The starting design is an 87-residue helical minibinder, modelled against a peptidase M15A C-terminal domain-containing protein from Pseudomonadota. Its second helix lies across the target, flanked by the first and third.

Target sequence: MKLTDHFTLAEMTASQIASRRGIDNTPGPAERKALRILCERVLEPVRAHFGRPVVISSGYRSPELNHAIGGSGDSQHSKGEAADFTIPGLPNIEVARWMQARLNYDQLIYEFGPTGWIHVSFRQPFRNQELSAVKRRSFGRARTVYLPGLMA

Starting design: SERVYKLLEYGDEDTLDQFLNIADAAAKLLEKGEEETVRELFKMIFGPSDEDISKAIAVLRAGGSPEEALIALYPSAARVLKEMNGV

The predicted pose of the binder on its target:
Amino acid sequence: MKLTDHFTLAEMTASQIASRRGIDNTPGPAERKALRILCERVLEPVRAHFGRPVVISSGYRSPELNHAIGGSGDSQHSKGEAADFTIPGLPNIEVARWMQARLNYDQLIYEFGPTGWIHVSFRQPFRNQELSAVKRRSFGRARTVYLPGLMA
Amino acid sequence: SERVYKLLEYGDEDTLDQFLNIADAAAKLLEKGEEETVRELFKMIFGPSDEDISKAIAVLRAGGSPEEALIALYPSAARVLKEMNGV
């Protein structure tokens, strides 16, 4: 049940959409190992530094779940390499900037500004890439656009 | 805020799942007596009034769903949530 001291498999695989639609969101052995490494190398250090709950809003996404929520076909969530989270009482941009200064990761994304969340992925070799996700209206449709850097 | 409504209104299923999962996590925090943590969480994500936060907490304490809690935070989001409703 526990992946690490403060993170459980249950919270790293929880999805309201999966539950409501009867989608199996059980990770395989490789994805569970990747989730444990992500928790050990990124999420536990974050939690230890800030001393506050790290609320996971998305972790592992099975290919079926990822498709149902419109995720890309090569999502690191489907590999167990990524998590989306926020820390109650702390601006996401401040948490992300601390992570940039202290940790190694593949991607670190400030998603949708102050009311969004932080996306982090871990795999080697490290890109140590920072992005900001924003919605841009184009031809009457909203699309996610990724801008380089952590843009408050 | 307008940003939250635009995210929900544009039919982003990922955003809906994220916000529903946060509301579910809030319910678990309330079971542990962590009301102030839940207030901080809801305030930072949506920027709702203290009154709307209190309504959402009351919904969760009464056994309401994460969807019902989100509607209490942002009544104008009800249309988007109904349109994106799962089975």
């Amino acid at each position: 049940m526990k992946l690490t001291d403060h993170f459980t498999l249950a919270e790293m695989t929880a999805s309201q959409i999966a539950s409501r639609r009867g989608i199996d969101n059980t990770p395989g052995p490789a994805e569970r190992k990747a989730l444990r490494i992500l928790c050990e190398r990124v999420l536990e250090p974050v939690r230890a530094h800030f001393g506050r709950p790290v609320v996971i809003s998305s972790g592992y996404r099975s290919p079926e779940l990822n498709h149902a929520i419109g995720g890309s076909g090569d999502s690191q969530h489907s590999k167990g390499e990524a998590a989306d989270f926020t820390i109650p009482g702390l601006p996401n941009i401040e948490v992300a900037r601390w992570m940039q200064a202290r940790l190694n990761y593949d991607q670190l994304i400030y998603e949708f500004g102050p009311t969004g969340w932080i996306h982090v992925s871990f795999r080697q070799p490290f890109r140590n890439q920072e992005l900001s996700a924003v919605k841009r209206r184009s031809f009457g449709r909203a699309r996610t656009v990724y801008l380089p850097g952590l843009m408050a | 805020s307008e940003r939250v409504y635009k995210l929900l209104e544009y039919g982003d299923e990922d955003t809906l799942d994220q916000f529903l999962n946060i509301a579910d996590a809030a319910a678990k925090l309330l079971e542990k007596g962590e009301e102030e943590t839940v207030r901080e969480l809801f305030k930072m994500i949506f920027g709702p009034s203290d009154e709307d936060i209190s309504k959402a907490i009351a919904v969760l304490r009464a056994g309401g769903s994460p969807e019902e809690a989100l509607i209490a935070l942002y009544p104008s989001a009800a249309r988007v949530l109904k349109e994106m409703n799962g089975v």

On the binder's second helix, Glu13 and Asp14 form salt bridges with target Arg21 and Arg61, while Asp17, Gln18 and Asn21 supply hydrogen bonds. The third helix rests on target Val55, Thr86 and Pro88. All structures and binding changes described here are computed, not measured in the laboratory. Each round alters the working design, the best found up to that point.

The first round puts valine in place of Glu13 and tyrosine in place of Asp24, which leaves predicted binding about the same. Valine gives up the salt bridge to target Arg21 but lies against target Ile17 and Ile69, so nonpolar contact may compensate. Tyrosine keeps contact with target Gln16 and adds target Ala14. Neither replacement is kept.

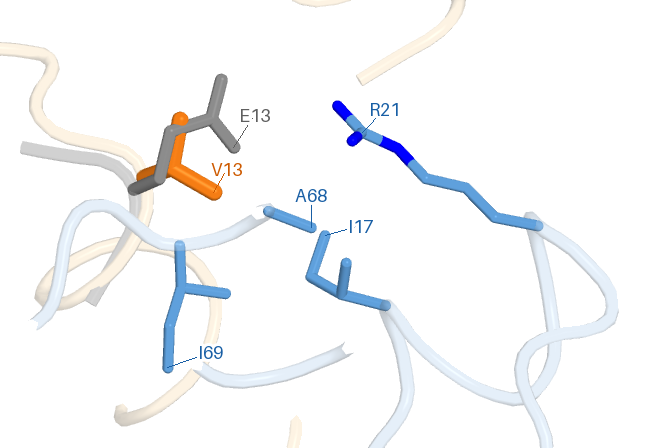
Valine in place of Glu13 near target Ile17, Arg21 and Ile69, with the old side chain gray, the new one orange and target residues blue. Here and below, any dashes link polar atoms that lie close in one sampled model; some don't hold up in repeat predictions, and the text doesn't count them.

With tyrosine in place of Asp24 and arginine in place of Gly47, the computed result is parity with the working design. Tyrosine meets target Gln16 as aspartate does. Arginine reaches from a loop to target Thr115, where glycine has no steady contact, but the pair brings no net benefit and is set aside.

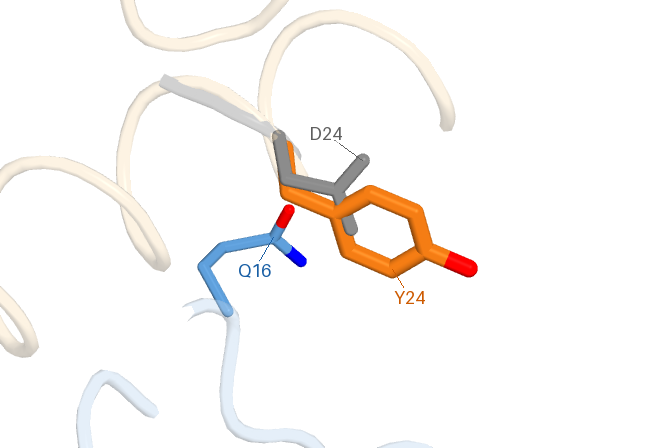
Tyrosine in place of Asp24, beside target Gln16.

Valine in place of Ala23, together with arginine in place of Gly47, amounts to a predicted upgrade. Arginine again touches target Thr115, while neither residue at position 23 steadily contacts the target. The first helix changes partners, with Val4 leaving target Thr115 and Glu2 gaining target Tyr110 and Pro114. Valine may act through the binder's internal packing, although its share is not isolated. Both replacements enter the working design.

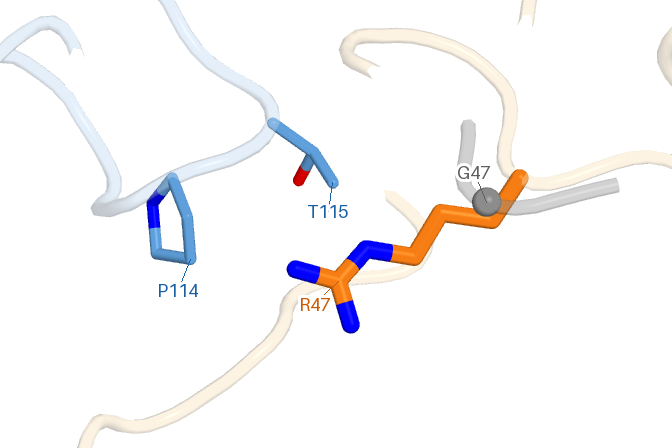
Arginine in place of Gly47, with target Pro114 and Thr115.

With leucine in place of Met44 and tyrosine in place of Ile45, predicted affinity falls. Both original side chains rest on target Thr86 from the third helix. Leucine only grazes it, while tyrosine keeps the contact and adds a hydrogen bond to the backbone of target Gly116. Branched leucine may fit less well than flexible methionine, or the ring may be too bulky.

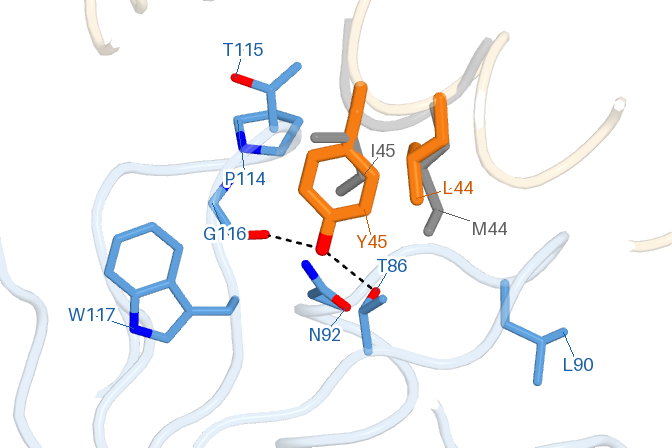
Leucine in place of Met44 and tyrosine in place of Ile45, near target Thr86, Thr115 and Gly116.

Swapped into the working design, valine in place of Glu13 and histidine in place of Gln18 make little difference to modelled binding. The bridge to target Arg21 again appears dispensable. Histidine loses glutamine's hydrogen bond to target Ser57 but still bonds to target Asp84 and lies against target Trp117, which may be enough.

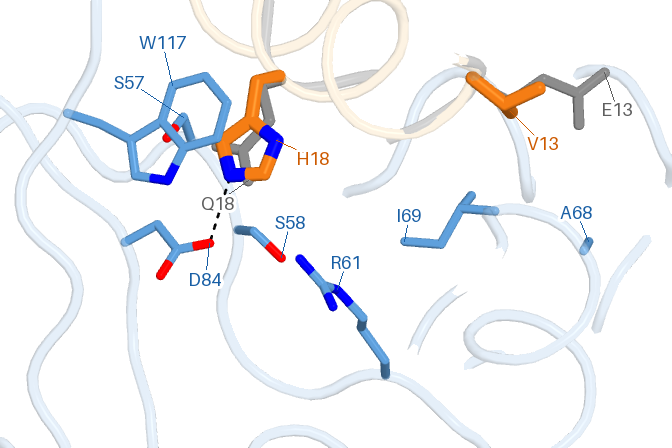
Histidine in place of Gln18 and valine in place of Glu13, with target Ser57, Ile69, Asp84 and Trp117.

For aspartate in place of Glu2 and serine in place of Ile45, the prediction is a loss relative to the working design. The shorter acid loses target Tyr110, Pro114 and Ala152, and nearby Tyr5 comes away from target Phe112. Serine scarcely reaches target Thr86, against which isoleucine fits. Either shortening could be responsible.

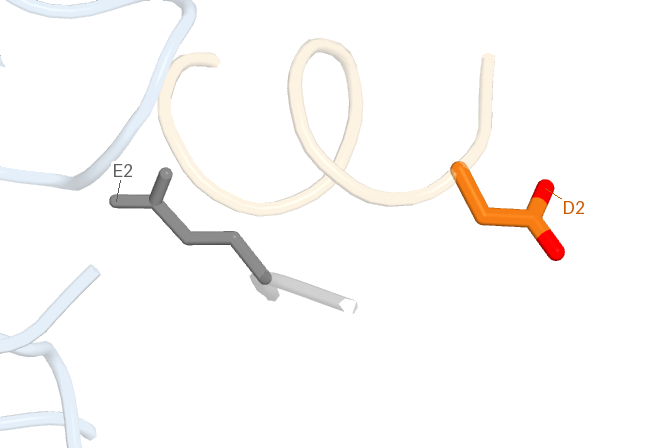
Aspartate in place of Glu2, with the old binder laid onto the new pose and no target residue near enough to draw.

Tryptophan in place of both Tyr5 and Glu40 counts as a predicted downgrade. Tyr5 lies against target Phe112, Val134 and Lys135 and makes hydrogen bonds, whereas tryptophan there finds no steady partner. At position 40 the ring still covers target Pro88 and Gly89, but being uncharged it cannot replace the salt bridge to target Arg52.

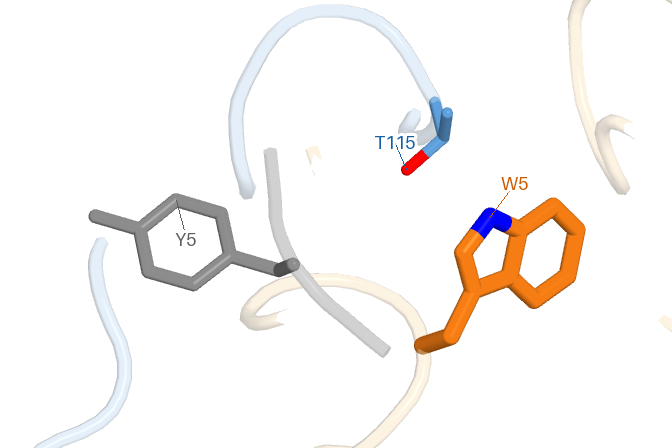
Tryptophan in place of Tyr5 near target Thr115, with the old binder laid onto the new pose.

With serine in place of Asp17 and valine in place of Ile22, expected affinity is neither gained nor lost. Aspartate hydrogen-bonds to target Ser15 and the backbone of target Gln16 and Ile17, while serine only brushes the surface. Valine preserves the contact with target Ser57. New hydrogen bonds, from Asp24 to target Gln16 and between the backbones of Asp14 and target Ile69, may make up the difference.

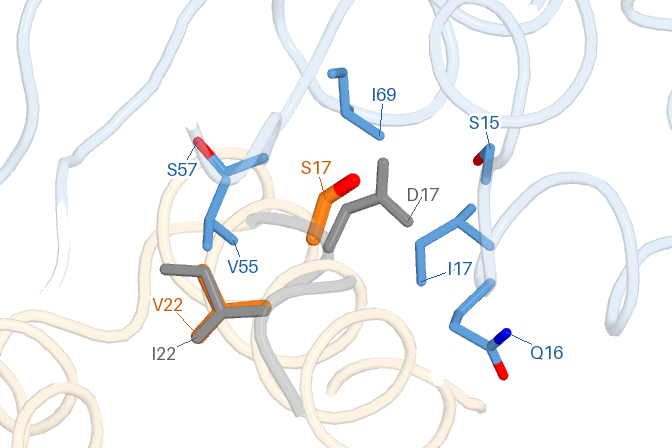
Serine in place of Asp17 and valine in place of Ile22, with target Ser15, Gln16, Ile17 and Ser57.

Introducing glutamine in place of Glu13 and glycine in place of Glu40 impairs predicted binding. Glutamine retains a hydrogen bond to target Arg21, but glycine forfeits the bridge to target Arg52 and the contact with target Pro88. Since position 13 has tolerated losing its charge, glycine, which also tends to destabilize helices, is the likelier cause.

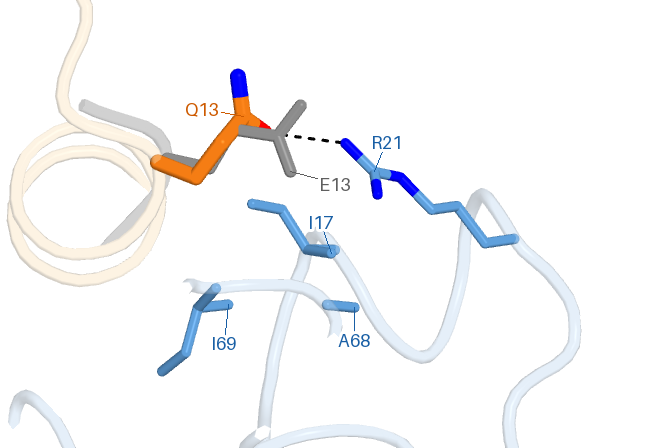
Glutamine in place of Glu13, among target Ile17, Arg21 and Ile69.

The round with methionine in place of Glu2 and tyrosine in place of Thr37 yields computed parity. Methionine loses the hydrogen bond to target Tyr110 and only skims target Pro114. Tyrosine keeps threonine's contacts with target Pro53 and Pro88 and adds target Arg52. The effects may cancel, or both may be small.

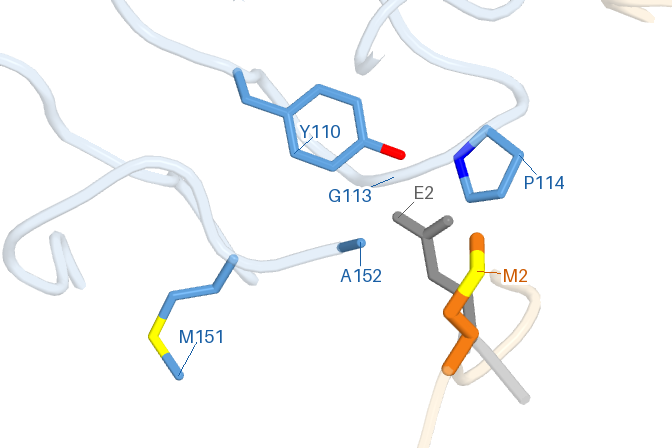
Methionine in place of Glu2, with target Tyr110, Pro114 and Ala152.

Aspartate in place of Glu2 with arginine in place of Asp17 is a large predicted downgrade. Position 2 again loses its contacts. Arginine lies against target Ile17 and Ile69 but makes none of the hydrogen bonds of Asp17. A long, positive donor is plausibly a poor match for a site that accommodates a short, negative acceptor.

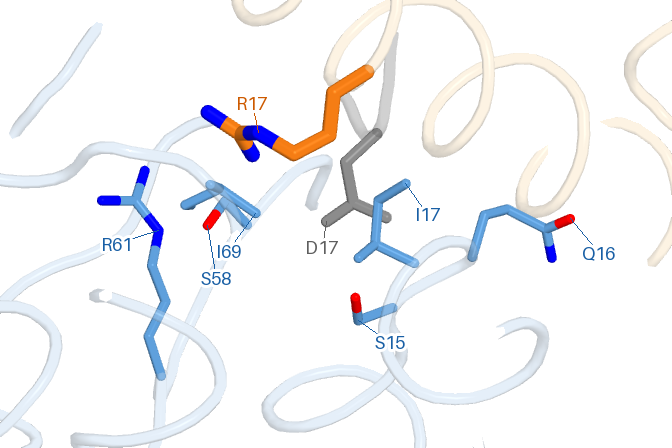
Arginine in place of Asp17, with target Ser15, Gln16, Ile17, Arg61 and Ile69.

With glutamate in place of Arg3 and arginine in place of Asp17, predicted affinity drops sharply. Position 3 goes from marginal contact to no steady contact. Arg17 again lacks the hydrogen bonds and here sits near the like charge of target Arg21. Two large losses sharing this arginine point to it, although it is never tested alone.

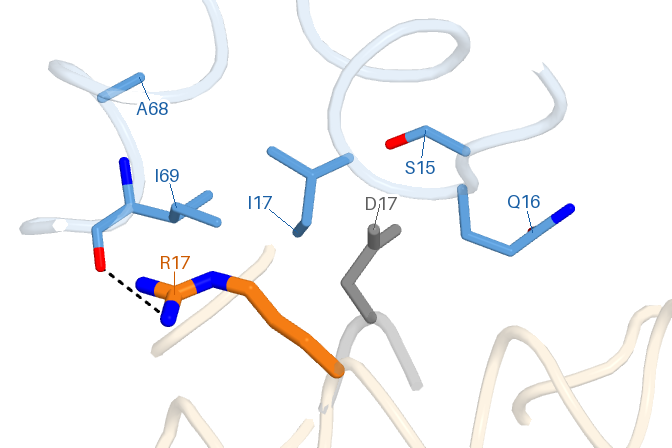
Arginine in place of Asp17, beside target Ser15, Gln16, Ile17, Ala68 and Ile69.

Putting proline in place of Glu13 and glutamine in place of Glu67 leaves modelled binding essentially unaltered. The salt bridges to target Arg21 and Arg20 both disappear, suggesting that neither is essential. Proline still touches target Ile69 and is probably tolerated because it sits at the start of the second helix.

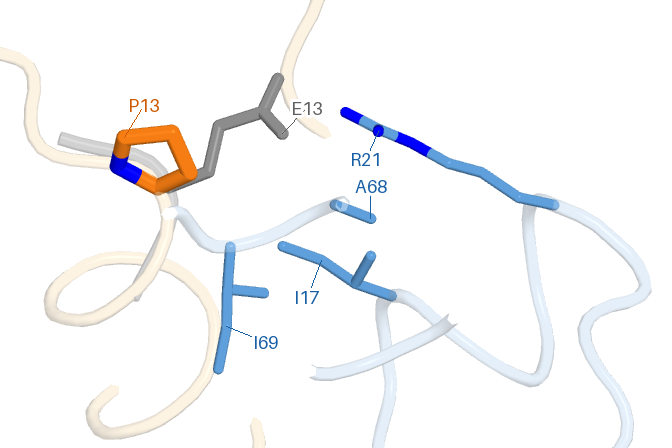
Proline in place of Glu13, near target Ile17, Arg21 and Ile69.

For arginine in place of Gln18 and methionine in place of Ile45, predicted binding is level with the working design. Arginine forms a salt bridge with target Asp84 but approaches target Arg61, which loses its bridge to binder Asp14. One ion pair seems to be traded for another. Methionine maintains the contact with target Thr86.

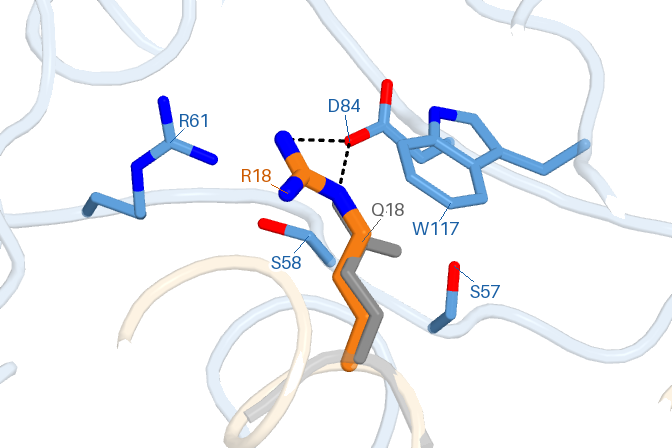
Arginine in place of Gln18, with target Ser57, Arg61, Asp84 and Trp117.

Aspartate in place of Leu41 and alanine in place of Glu67 make for a computed downgrade. Leucine covers target Val55 and Pro88, whereas aspartate abandons the valine and hydrogen-bonds to target Thr86. Alanine removes the bridge to target Arg20, a loss tolerated earlier, so a charge on this nonpolar patch is the more probable cause.

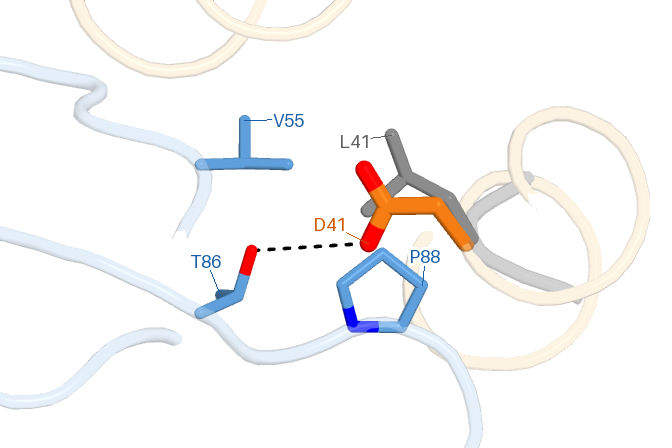
Aspartate in place of Leu41, with target Val55, Thr86 and Pro88.

With methionine in place of Asp14 and phenylalanine in place of Leu16, much predicted affinity is lost. The binder shifts its pose, the bridge to target Arg61 is gone, and methionine meets target Trp117 instead. Phenylalanine loses leucine's light touch on target Ile17 and Arg20. Asp14 may help position the helix, though the added bulk at position 16 could also drive the shift.

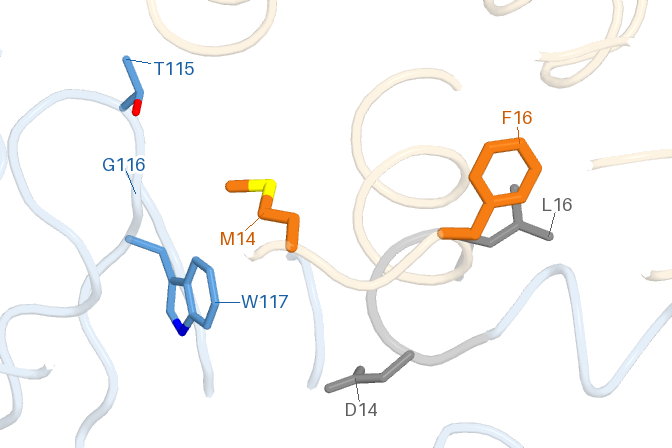
Methionine in place of Asp14 and phenylalanine in place of Leu16, with target Thr115, Gly116 and Trp117 and the old binder laid onto the new pose.

Swapping in glutamate in place of Tyr10 and threonine in place of Asp17 severely impairs predicted binding. Glutamate exchanges the ring's contacts with target Lys135 and Ala142 for a bridge to target Arg137. Threonine touches target Ile17 without aspartate's hydrogen bonds. Serine also lacks those bonds and is tolerated, so threonine's branching or the missing tyrosine may matter here.

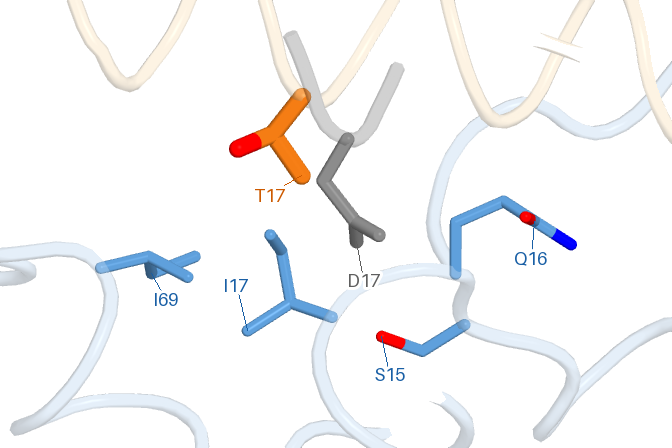
Threonine in place of Asp17, with target Ser15, Gln16, Ile17 and Ile69.

For histidine in place of Tyr5 and proline in place of Asp17, the computed result is a loss. Histidine holds none of tyrosine's contacts around target Phe112 and Lys135. Proline touches target Ile17 but makes no hydrogen bonds there, and it may strain the second helix. The working design remains that of the third round.

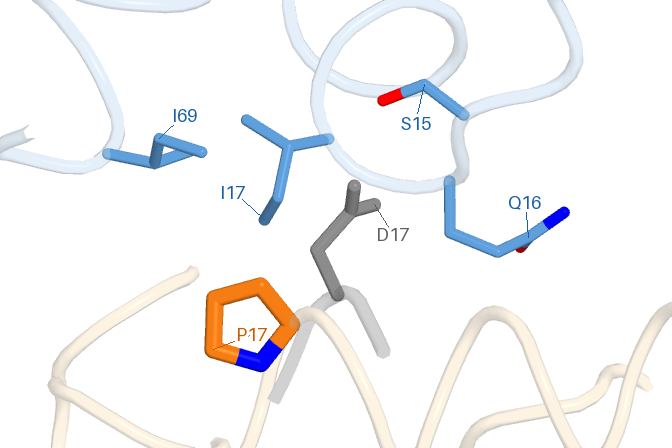
Proline in place of Asp17, near target Ser15, Gln16, Ile17 and Ile69.

Tyrosine in place of Phe19, together with aspartate in place of Pro75, is a predicted upgrade. Phenylalanine rests on target Trp117, whereas tyrosine, with its added hydroxyl, hydrogen-bonds to the backbone of target Thr115. Binder Thr15 now meets target Trp117, and Glu2 and Tyr5 turn to target Arg20. Position 75 has no steady target contact before or after. The new hydrogen bond is a plausible explanation, but an indirect effect of aspartate cannot be excluded. Both replacements are kept.

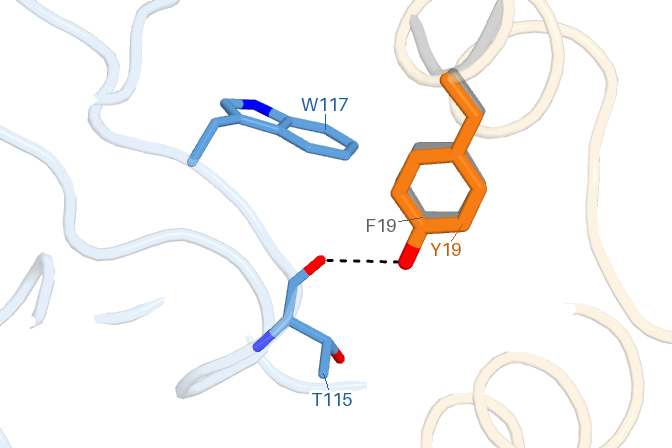
Tyrosine in place of Phe19, with target Thr115 and Trp117.

The best design overall therefore carries Tyr19, Val23, Arg47 and Asp75. It is predicted to bind far better than the starting design, and its interface is modelled with confidence.

Final design: SERVYKLLEYGDEDTLDQYLNIVDAAAKLLEKGEEETVRELFKMIFRPSDEDISKAIAVLRAGGSPEEALIALYDSAARVLKEMNGV

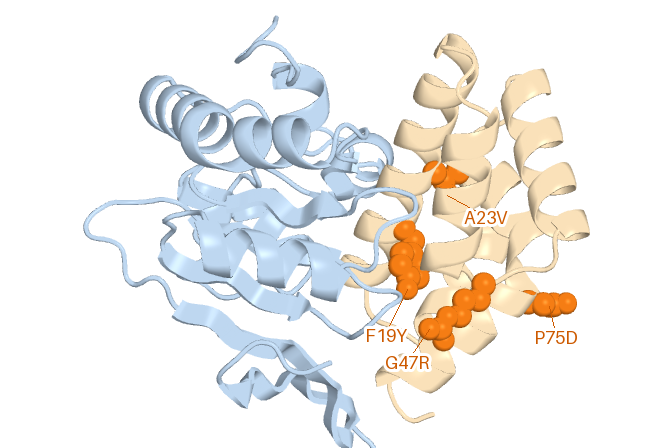
The whole final complex, with the target pale blue, the binder pale orange and side chains that differ from the start as orange spheres.

Against this target, the predictions favor a largely polar central helix. Asp14 pairs with target Arg61, and Asn21 bonds to the backbone of target Gln16 and Ser57. Position 17 suits a short side chain, aspartate or serine, beside target Ser15 to Ile17. Position 18 suits a hydrogen-bond donor for target Asp84, whether glutamine, histidine or arginine. On the third helix, the favored arrangement is nonpolar side chains at positions 41, 44 and 45 around target Val55, Thr86 and Pro88, with Glu40 facing target Arg52. Tyr19 and Arg47 engage target Thr115, though each arrives with a second replacement that may share the credit.

The salt bridges from positions 13 and 67 appear optional, and the first helix can change partners. The predictions, all drawn from paired replacements, argue most strongly against arginine at position 17. They also counsel against threonine or proline there, giving up the acids at positions 14 and 40, a charge at position 41, serine or tyrosine at position 45, and tryptophan or histidine at position 5.